Side-chain choices for a minibinder against a DUF465 protein

An aspartate projects from one of the target's helices, and a loop of the binder gathers around it, offering hydrogen bonds. The target is a DUF465 domain-containing protein from Burkholderiales, and its partner is an 86-residue minibinder.

Target sequence: MDINLNSLSRQLIDLRMEHADLDATIDRLVESMPQQDELLLRRLKKRRLALRDKIQRVERDADPQEPA

Starting binder: PSRRGRELAEEAERLKRRLEGVLDSPDAAVQARRLVEELLEAMVRRGALTPESAEAIREAMDEAEHIYLSIYVDLFVYLYERAQRQ

The two are predicted to dock like this:
């Protein structure tokens, strides 16, 4: 099954939207959650970091720049 | 483990199986949101989570502009693991 640039572009758009929504969810929890629930925030922040790293990898795969 | 703790863990396990059953459906994120809410309610009812914490989690889910399955699965997994530890 072949991967094409259109599929990678859709994946990237979806990943960026997911990252933005996760970021908003984390911000709201920080504002309203009792401090004793730090394990939940740590889990979500870890996912946000992993998602950012995946976005960077997909960006490289979707836009292969050829240095001169 | 206490009887109340075992009953919560068993209820959480049933909800986890329901989540696993809907992951491939076209409305998986909507179903996952409902299962998070069911688990929140079960945990509050059994004293494993305060009503204030449950409301904060609901408000955070409402802050997202889109419905993403991954966010609801993360919340569910966190709550599930907490329910197993009671």
């Amino acid at each position: 099954m072949d991967i094409n640039l259109n599929s990678l572009s859709r994946q990237l758009i979806d990943l960026r939207m997911e990252h933005a929504d996760l970021d908003a969810t984390i911000d709201r929890l920080v504002e309203s959650m009792p401090q004793q629930d730090e394990l939940l925030l740590r889990r979500l922040k870890k996912r946000r970091l992993a998602l950012r790293d995946k976005i960077q990898r997909v960006e490289r795969d979707a836009d292969p720049q050829e240095p001169a | 483990p206490s009887r109340r703790g075992r009953e919560l863990a068993e209820e959480a396990e049933r909800l986890k199986r329901r989540l696993e059953g809907v992951l491939d459906s076209p409305d998986a994120a909507v179903q996952a949101r409902r299962l998070v809410e069911e688990l929140l309610e079960a945990m509050v009812r059994r004293g494993a989570l305060t009503p204030e914490s449950a409301e904060a989690i609901r408000e955070a889910m409402d802050e997202a502009e889109h419905i993403y399955l991954s966010i609801y699965v993360d919340l569910f997994v966190y709550l599930y693991e907490r329910a197993q530890r009671q």

That aspartate is target Asp21, and the loop joins the binder's third and fourth helices, which also meet the target. All structures and changes in binding described here are computational predictions, not experimental observations. Every mutation is in the binder, and each mutant is built from and compared with the working design, the best variant up to that point.

1. Q: In helix 3, binder Ser53 grazes target Met33 and Pro34, while binder Glu63 lies against target Ala24 and Arg28. What does S53E + E63A do? A: The pair is predicted to be beneficial and enters the working design. Glu53 only brushes Met33, Ala63 keeps the Ala24 contact, and binder Glu59 loses its salt bridge to Arg28. These contacts do not explain the gain, and neither mutation can be credited alone.

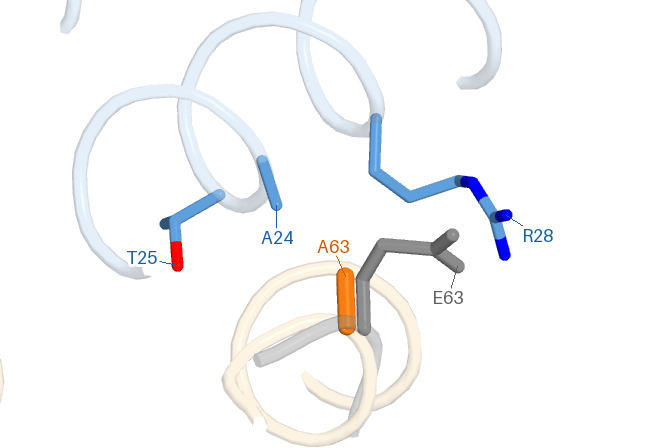
E63A beside target Ala24, Thr25 and Arg28, with the old side chain gray, the new one orange and target residues blue. Dashes in these pictures mark polar contacts in a single prediction; the text counts only contacts that most of the models share.

2. Q: Binder Ala60, in helix 3, sits against target Thr25, Arg28 and Leu29, its backbone hydrogen-bonded to Thr25. Binder Tyr68, in the loop, contacts target Met17, Glu18 and Asp21 and hydrogen-bonds to the Glu18 backbone. How does A60L + Y68K fare? A: It is predicted to be severely damaging and is dropped. The binder has no reliable placement on the target. Leucine may crowd a close approach, or lysine may replace the ring poorly, but the effects cannot be separated.

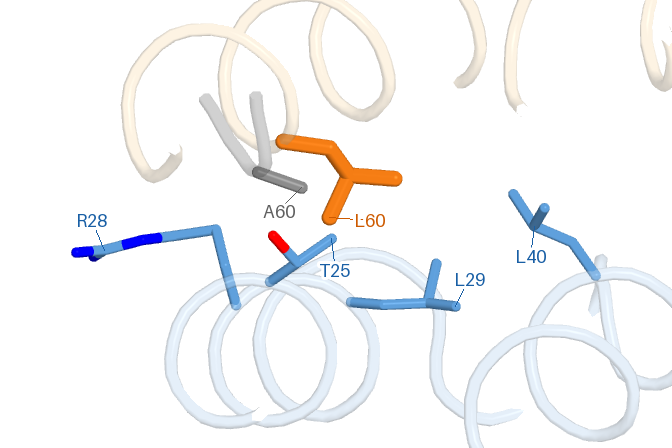
A60L with target Thr25, Arg28, Leu29 and Leu40.

3. Q: Binder Tyr78, in helix 4, touches target Asp37 and Leu40 and hydrogen-bonds to Asp37. What follows from Y78R? A: The predicted effect is negative, so tyrosine stays. The binder adopts a different pose, in which Arg78 makes no lasting target contact. Although arginine could pair with aspartate, it probably lacks the broad nonpolar face that suits the nearby leucine.

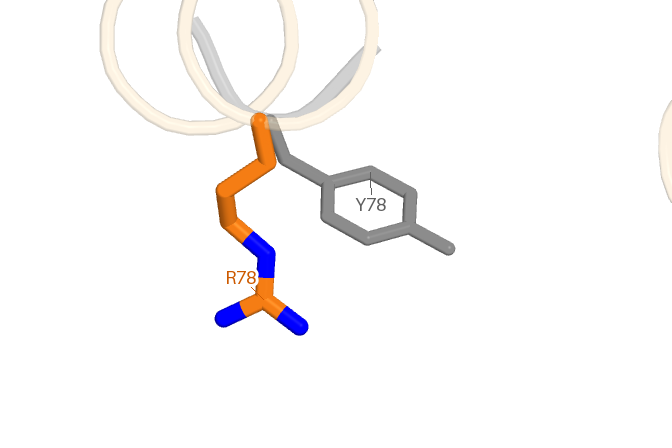
Y78R, with the old binder superimposed on the new pose and no target residue near enough to draw.

4. Q: Binder Thr50, in a loop, has no consistent target contact, whereas binder Ile71, in helix 4, rests against target Asp21 and Leu22. What is expected of T50S + I71E? A: This mutant is predicted to be strongly deleterious and is set aside. No dependable bound arrangement emerges. I71E is the likelier cause, since it would put a negative charge beside a leucine and an aspartate, though it is not tested alone.

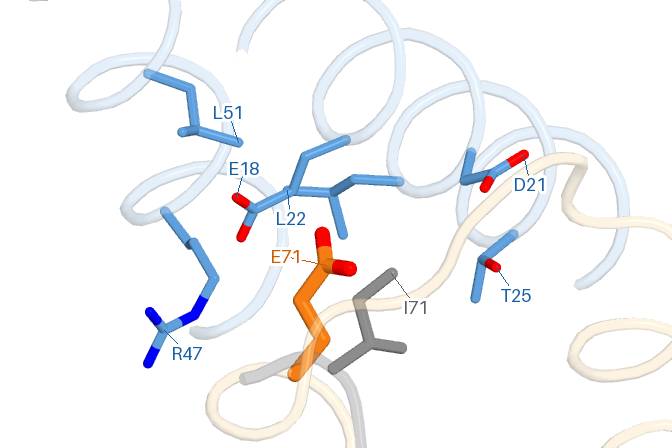
I71E overlaid on the earlier design's pose, near target residues including Asp21, Leu22 and Arg47.

5. Q: Binder Ala63 meets target Ala24 from helix 3. What happens with A63F? A: The predicted effect is strongly negative, and alanine is kept. The complex can no longer be modelled with confidence. A rigid ring probably cannot fit where a small alanine or a flexible glutamate can.

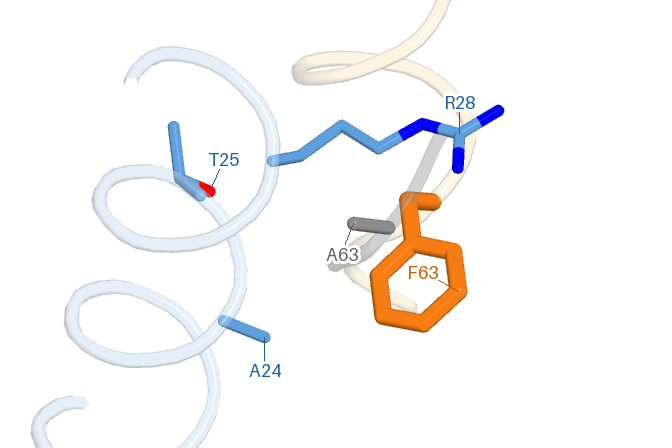
A63F next to target Ala24, Thr25 and Arg28.

6. Q: Binder Glu53 skims target Met33. In the loop, binder Glu65 hydrogen-bonds through its backbone to target Asp21, with their negative charges close together. How does E53L + E65H compare? A: It is predicted to be deleterious and is not retained. Leu53 settles against Met33 and His65 keeps the backbone bond, but binder Ala56 loses target Ser32 and binder Asp74 loses target Leu44. Those losses may outweigh any relief of charge repulsion, and either mutation could be responsible.

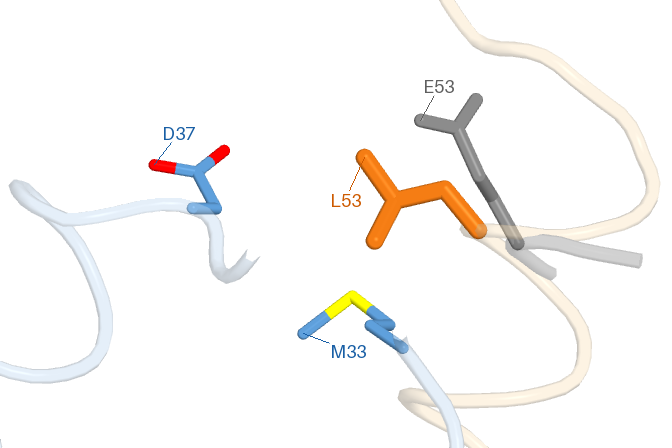
E53L with target Met33 and Asp37.

7. Q: Binder Leu75, in helix 4, leans on target Leu40. What does L75I change? A: It is predicted to be advantageous and joins the working design. Ile75 only just reaches Leu40, binder Glu59 regains its salt bridge to target Arg28, and binder Ile71 loses contact with target Asp21. Branching nearer the backbone may let the helices seat differently, since the local contact alone does not explain the gain.

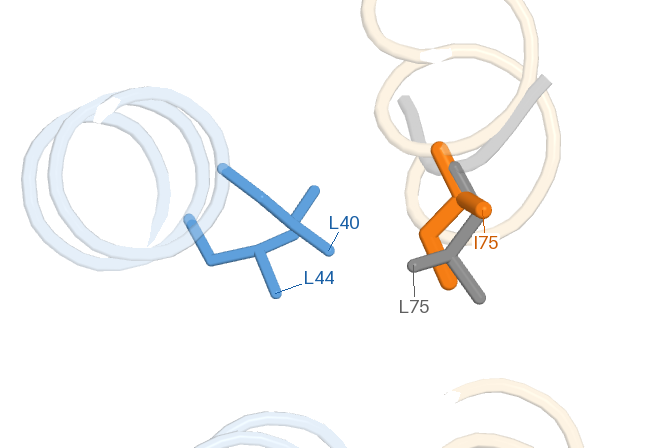
L75I beside target Leu40 and Leu44.

8. Q: Binder Ile57, in helix 3, contacts target Leu40. Binder Tyr68 lies across target Met17, Glu18 and Asp21, bonding to the Glu18 backbone. What is the effect of I57V + Y68F? A: The pair is predicted to be neutral, leaving the working design unchanged. Val57 lightly touches target Leu29, Met33 and Leu40. Phe68 keeps the ring's packing without the hydrogen bond, and binder His66 and Ile71 gain packing against Asp21. The hydroxyl appears dispensable here, although the mutations could offset each other.

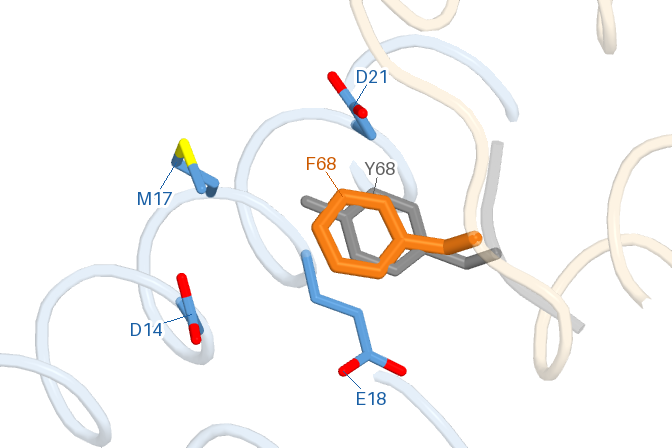
Y68F with target Asp14, Met17, Glu18 and Asp21.

9. Q: Binder Tyr68 still covers target Met17, Glu18 and Asp21, with the same hydrogen bond. What about Y68M? A: It is predicted to be tolerated, with no clear gain, and is not adopted. Met68 retains contact with Glu18 and Asp21 but loses Met17 and the bond, while binder His66 moves against Asp21. A flexible nonpolar chain seems sufficient in this version of the loop.

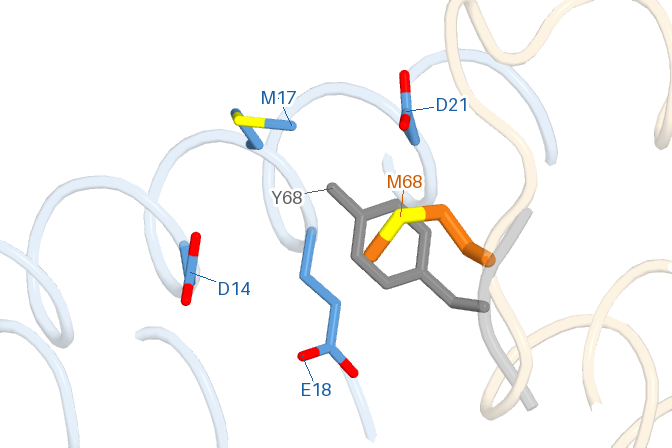
Y68M among target Asp14, Met17, Glu18 and Asp21.

10. Q: Binder Ala60 nestles among target Thr25, Arg28 and Leu29, with a backbone hydrogen bond to Thr25. How does A60G fare? A: It is predicted to be neutral, and alanine stays. Gly60 keeps the bond but gives up the packing, and binder Tyr78 no longer presses against target Asp37. The close backbone approach may matter more than the methyl group.

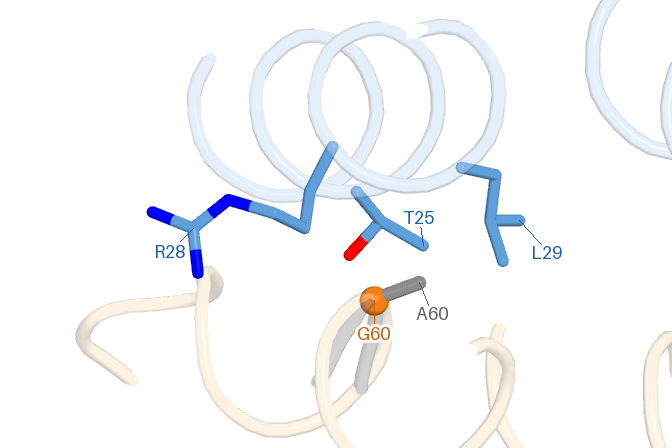
A60G facing target Thr25, Arg28 and Leu29.

11. Q: Binder Ala64, in the loop, touches target Asp21, and binder Val77, in helix 4, touches target Arg43. What comes of A64G + V77E? A: The predicted effect is negligible, and neither mutation is kept. Gly64 grazes target Asp21 and Ala24, while Glu77 brushes Arg43 without forming a salt bridge. Binder Ile71 gains Asp21 as binder Ala56 loses target Ser32. Neither original side chain seems essential.

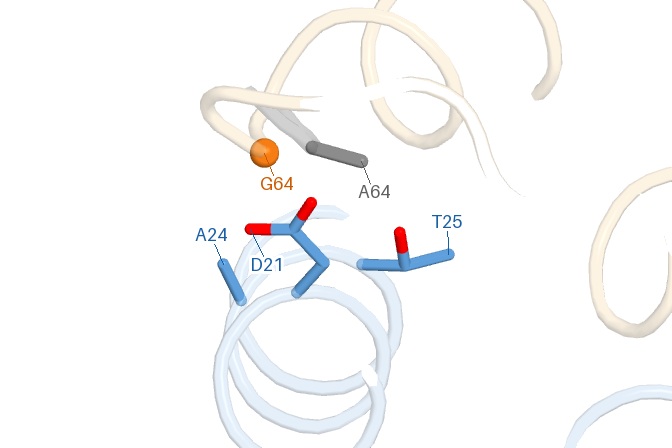
A64G near target Asp21, Ala24 and Thr25.

12. Q: With binder Ala64 again resting against target Asp21, what does A64T do? A: It is predicted to be neutral, so the working design stands. Thr64 keeps that contact, and binder Tyr68 gains hydrogen bonds to Asp21 and the backbone of target Met17. The position seems to accept various small residues, and the added bonds may merely replace bonds to water.

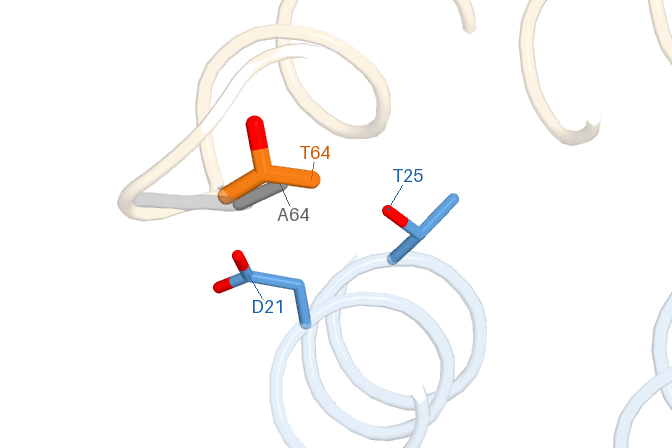
A64T beside target Asp21 and Thr25.

13. Q: Binder Tyr78 now contacts target Asp37, Leu39 and Leu40 and hydrogen-bonds to Asp37. How does Y78L compare? A: It is predicted to be damaging and is discarded. Leu78 meets both leucines and target Arg43 but loses Asp37. The Arg43 salt bridge passes from binder Glu81 to binder Asp74, and binder Tyr68 gains a hydrogen bond to target Asp21. Taken with Y78R, this suggests that the site prefers tyrosine's combination of nonpolar ring and polar tip.

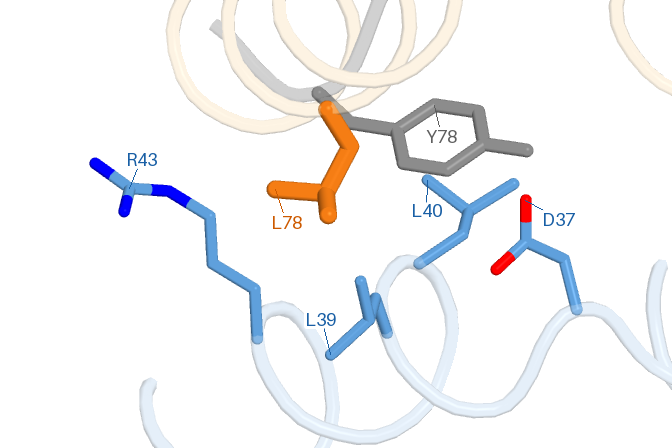
Y78L with target Asp37, Leu39, Leu40 and Arg43.

14. Q: Binder Asp74, in helix 4, lies against target Arg43 and Arg47 and forms a salt bridge with the latter. What results from D74M? A: The predicted effect is large and negative, so aspartate remains. Met74 touches target Leu44 and Arg47 but cannot form the bridge. Binder Ser70 also loses Arg47, and binder Tyr68 loses its bond to the backbone of target Glu18. Nonpolar contact apparently cannot replace charge pairing in this basic patch.

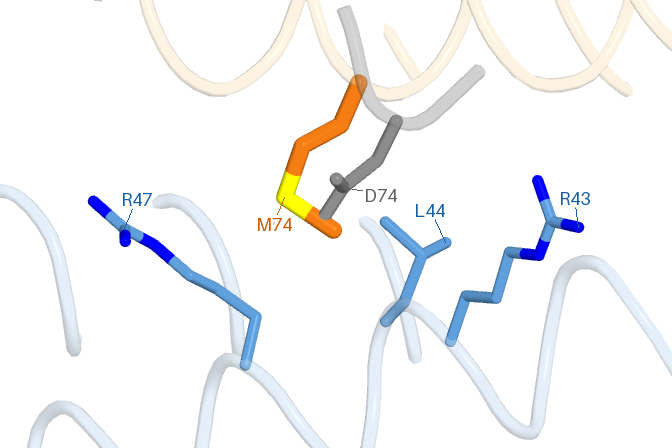
D74M next to target Arg43, Leu44 and Arg47.

15. Q: Binder Ile67 sits in the loop between helices 3 and 4, without a persistent target contact. What is expected of I67G? A: It is predicted to be beneficial and is carried into the working design. The Gly67 backbone hydrogen-bonds to target Asp21, and binder His66 and Ile71 close against that residue. Binder Tyr68 moves its hydrogen bond from the backbone of target Glu18 to that of target Asp14, while binder Ala56 loses target Ser32. Glycine's conformational freedom probably lets the loop wrap the aspartate more closely.

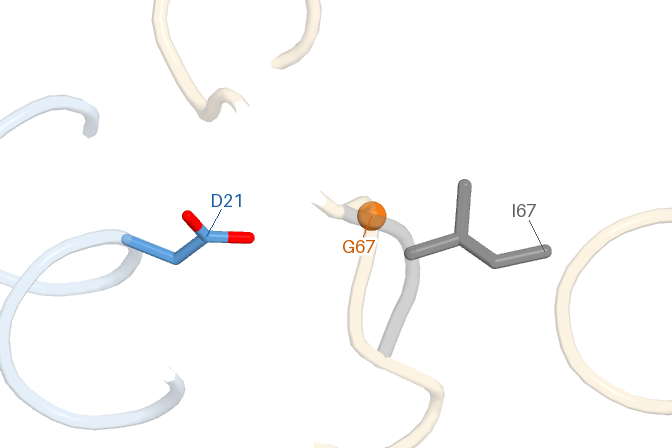
I67G beside target Asp21.

16. Q: Binder Ala12, in helix 1, has no regular target contact, and binder Val77 rests on target Arg43. How does A12E + V77E fare? A: The pair is predicted to be neutral and is left out. Glu12 stays off the interface, and Glu77 again only skims Arg43. Placing an acid near an arginine seems to offer little unless the geometry lets them pair.

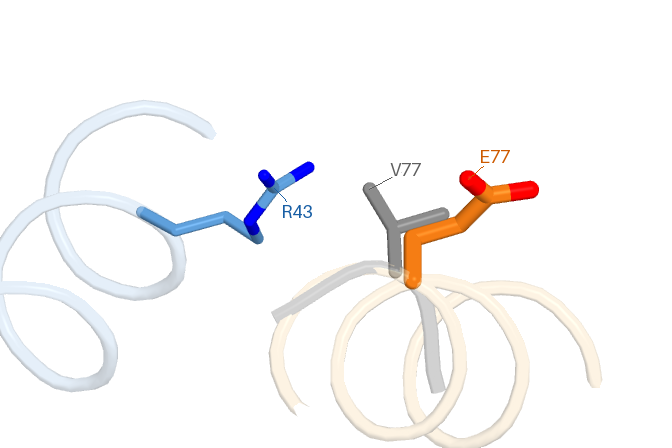
V77E with target Arg43.

17. Q: Binder Tyr68, now following Gly67, contacts target Met17, Glu18 and Asp21 and hydrogen-bonds to the backbone of target Asp14. What does Y68M do in this setting? A: It is predicted to be deleterious, and tyrosine is retained. Met68 keeps the packing partners and bonds to Asp21 through its backbone, but the Asp14 bond disappears. Binder Ser70 loses target Arg47, and binder Asp74 loses target Arg43. Since the same mutation is neutral in mutant 9, the glycine-containing loop probably depends more on tyrosine's reach.

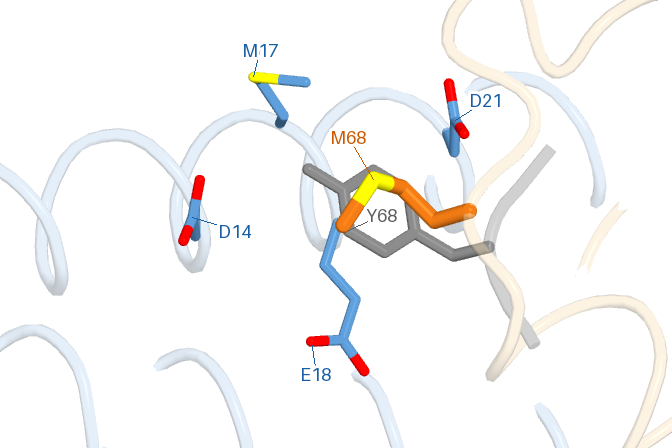
Y68M with target Asp14, Met17, Glu18 and Asp21.

The best design overall is mutant 15, which carries S53E + E63A + I67G + L75I. Relative to the starting binder, the combined predicted effect is strongly positive.

Final binder: PSRRGRELAEEAERLKRRLEGVLDSPDAAVQARRLVEELLEAMVRRGALTPEEAEAIREAMDAAEHGYLSIYVDIFVYLYERAQRQ

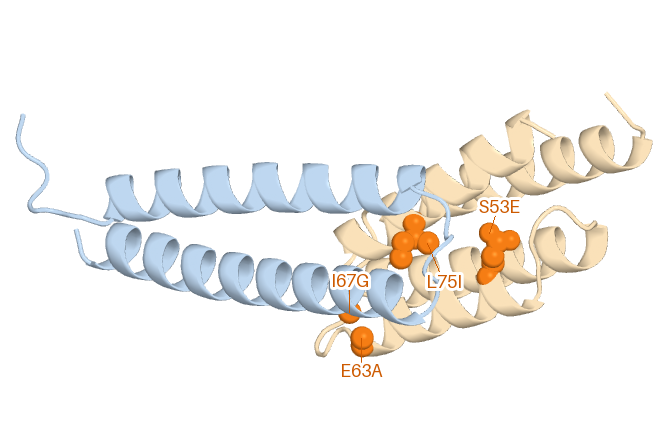
The whole final complex, with the target pale blue, the binder pale orange and side chains that differ from the start as orange spheres.

The predictions favor a binder loop that surrounds target Asp21 with hydrogen bonds from the backbones of Glu65, His66 and Gly67 and from the His66 side chain. Glycine is preferred to isoleucine at binder position 67, and with it in place, tyrosine is preferred to methionine at 68.

Along helix 4, they favor chemistry matched to each target patch. Binder Ser70 hydrogen-bonds to target Glu18, and nonpolar binder Ile71 covers target Leu22. Binder Asp74 and Glu81 pair with target Arg47 and Arg43, respectively, while binder Tyr78 links target Asp37 with Leu39 and Leu40. Isoleucine is preferred to leucine at binder position 75, despite little direct contact.

On helix 3, they favor small residues at binder positions 60 and 63, with binder Glu59 reaching target Arg28. The roles of binder Glu59, His66, Ser70 and Glu81 rest on modelled contacts alone, since none is mutated. The changes to avoid in the binder are a bulky ring at 63, a nonpolar replacement for the acid at 74, and arginine or leucine at 78. Paired mutations also suggest caution with bulk at 60 and negative charge at 71.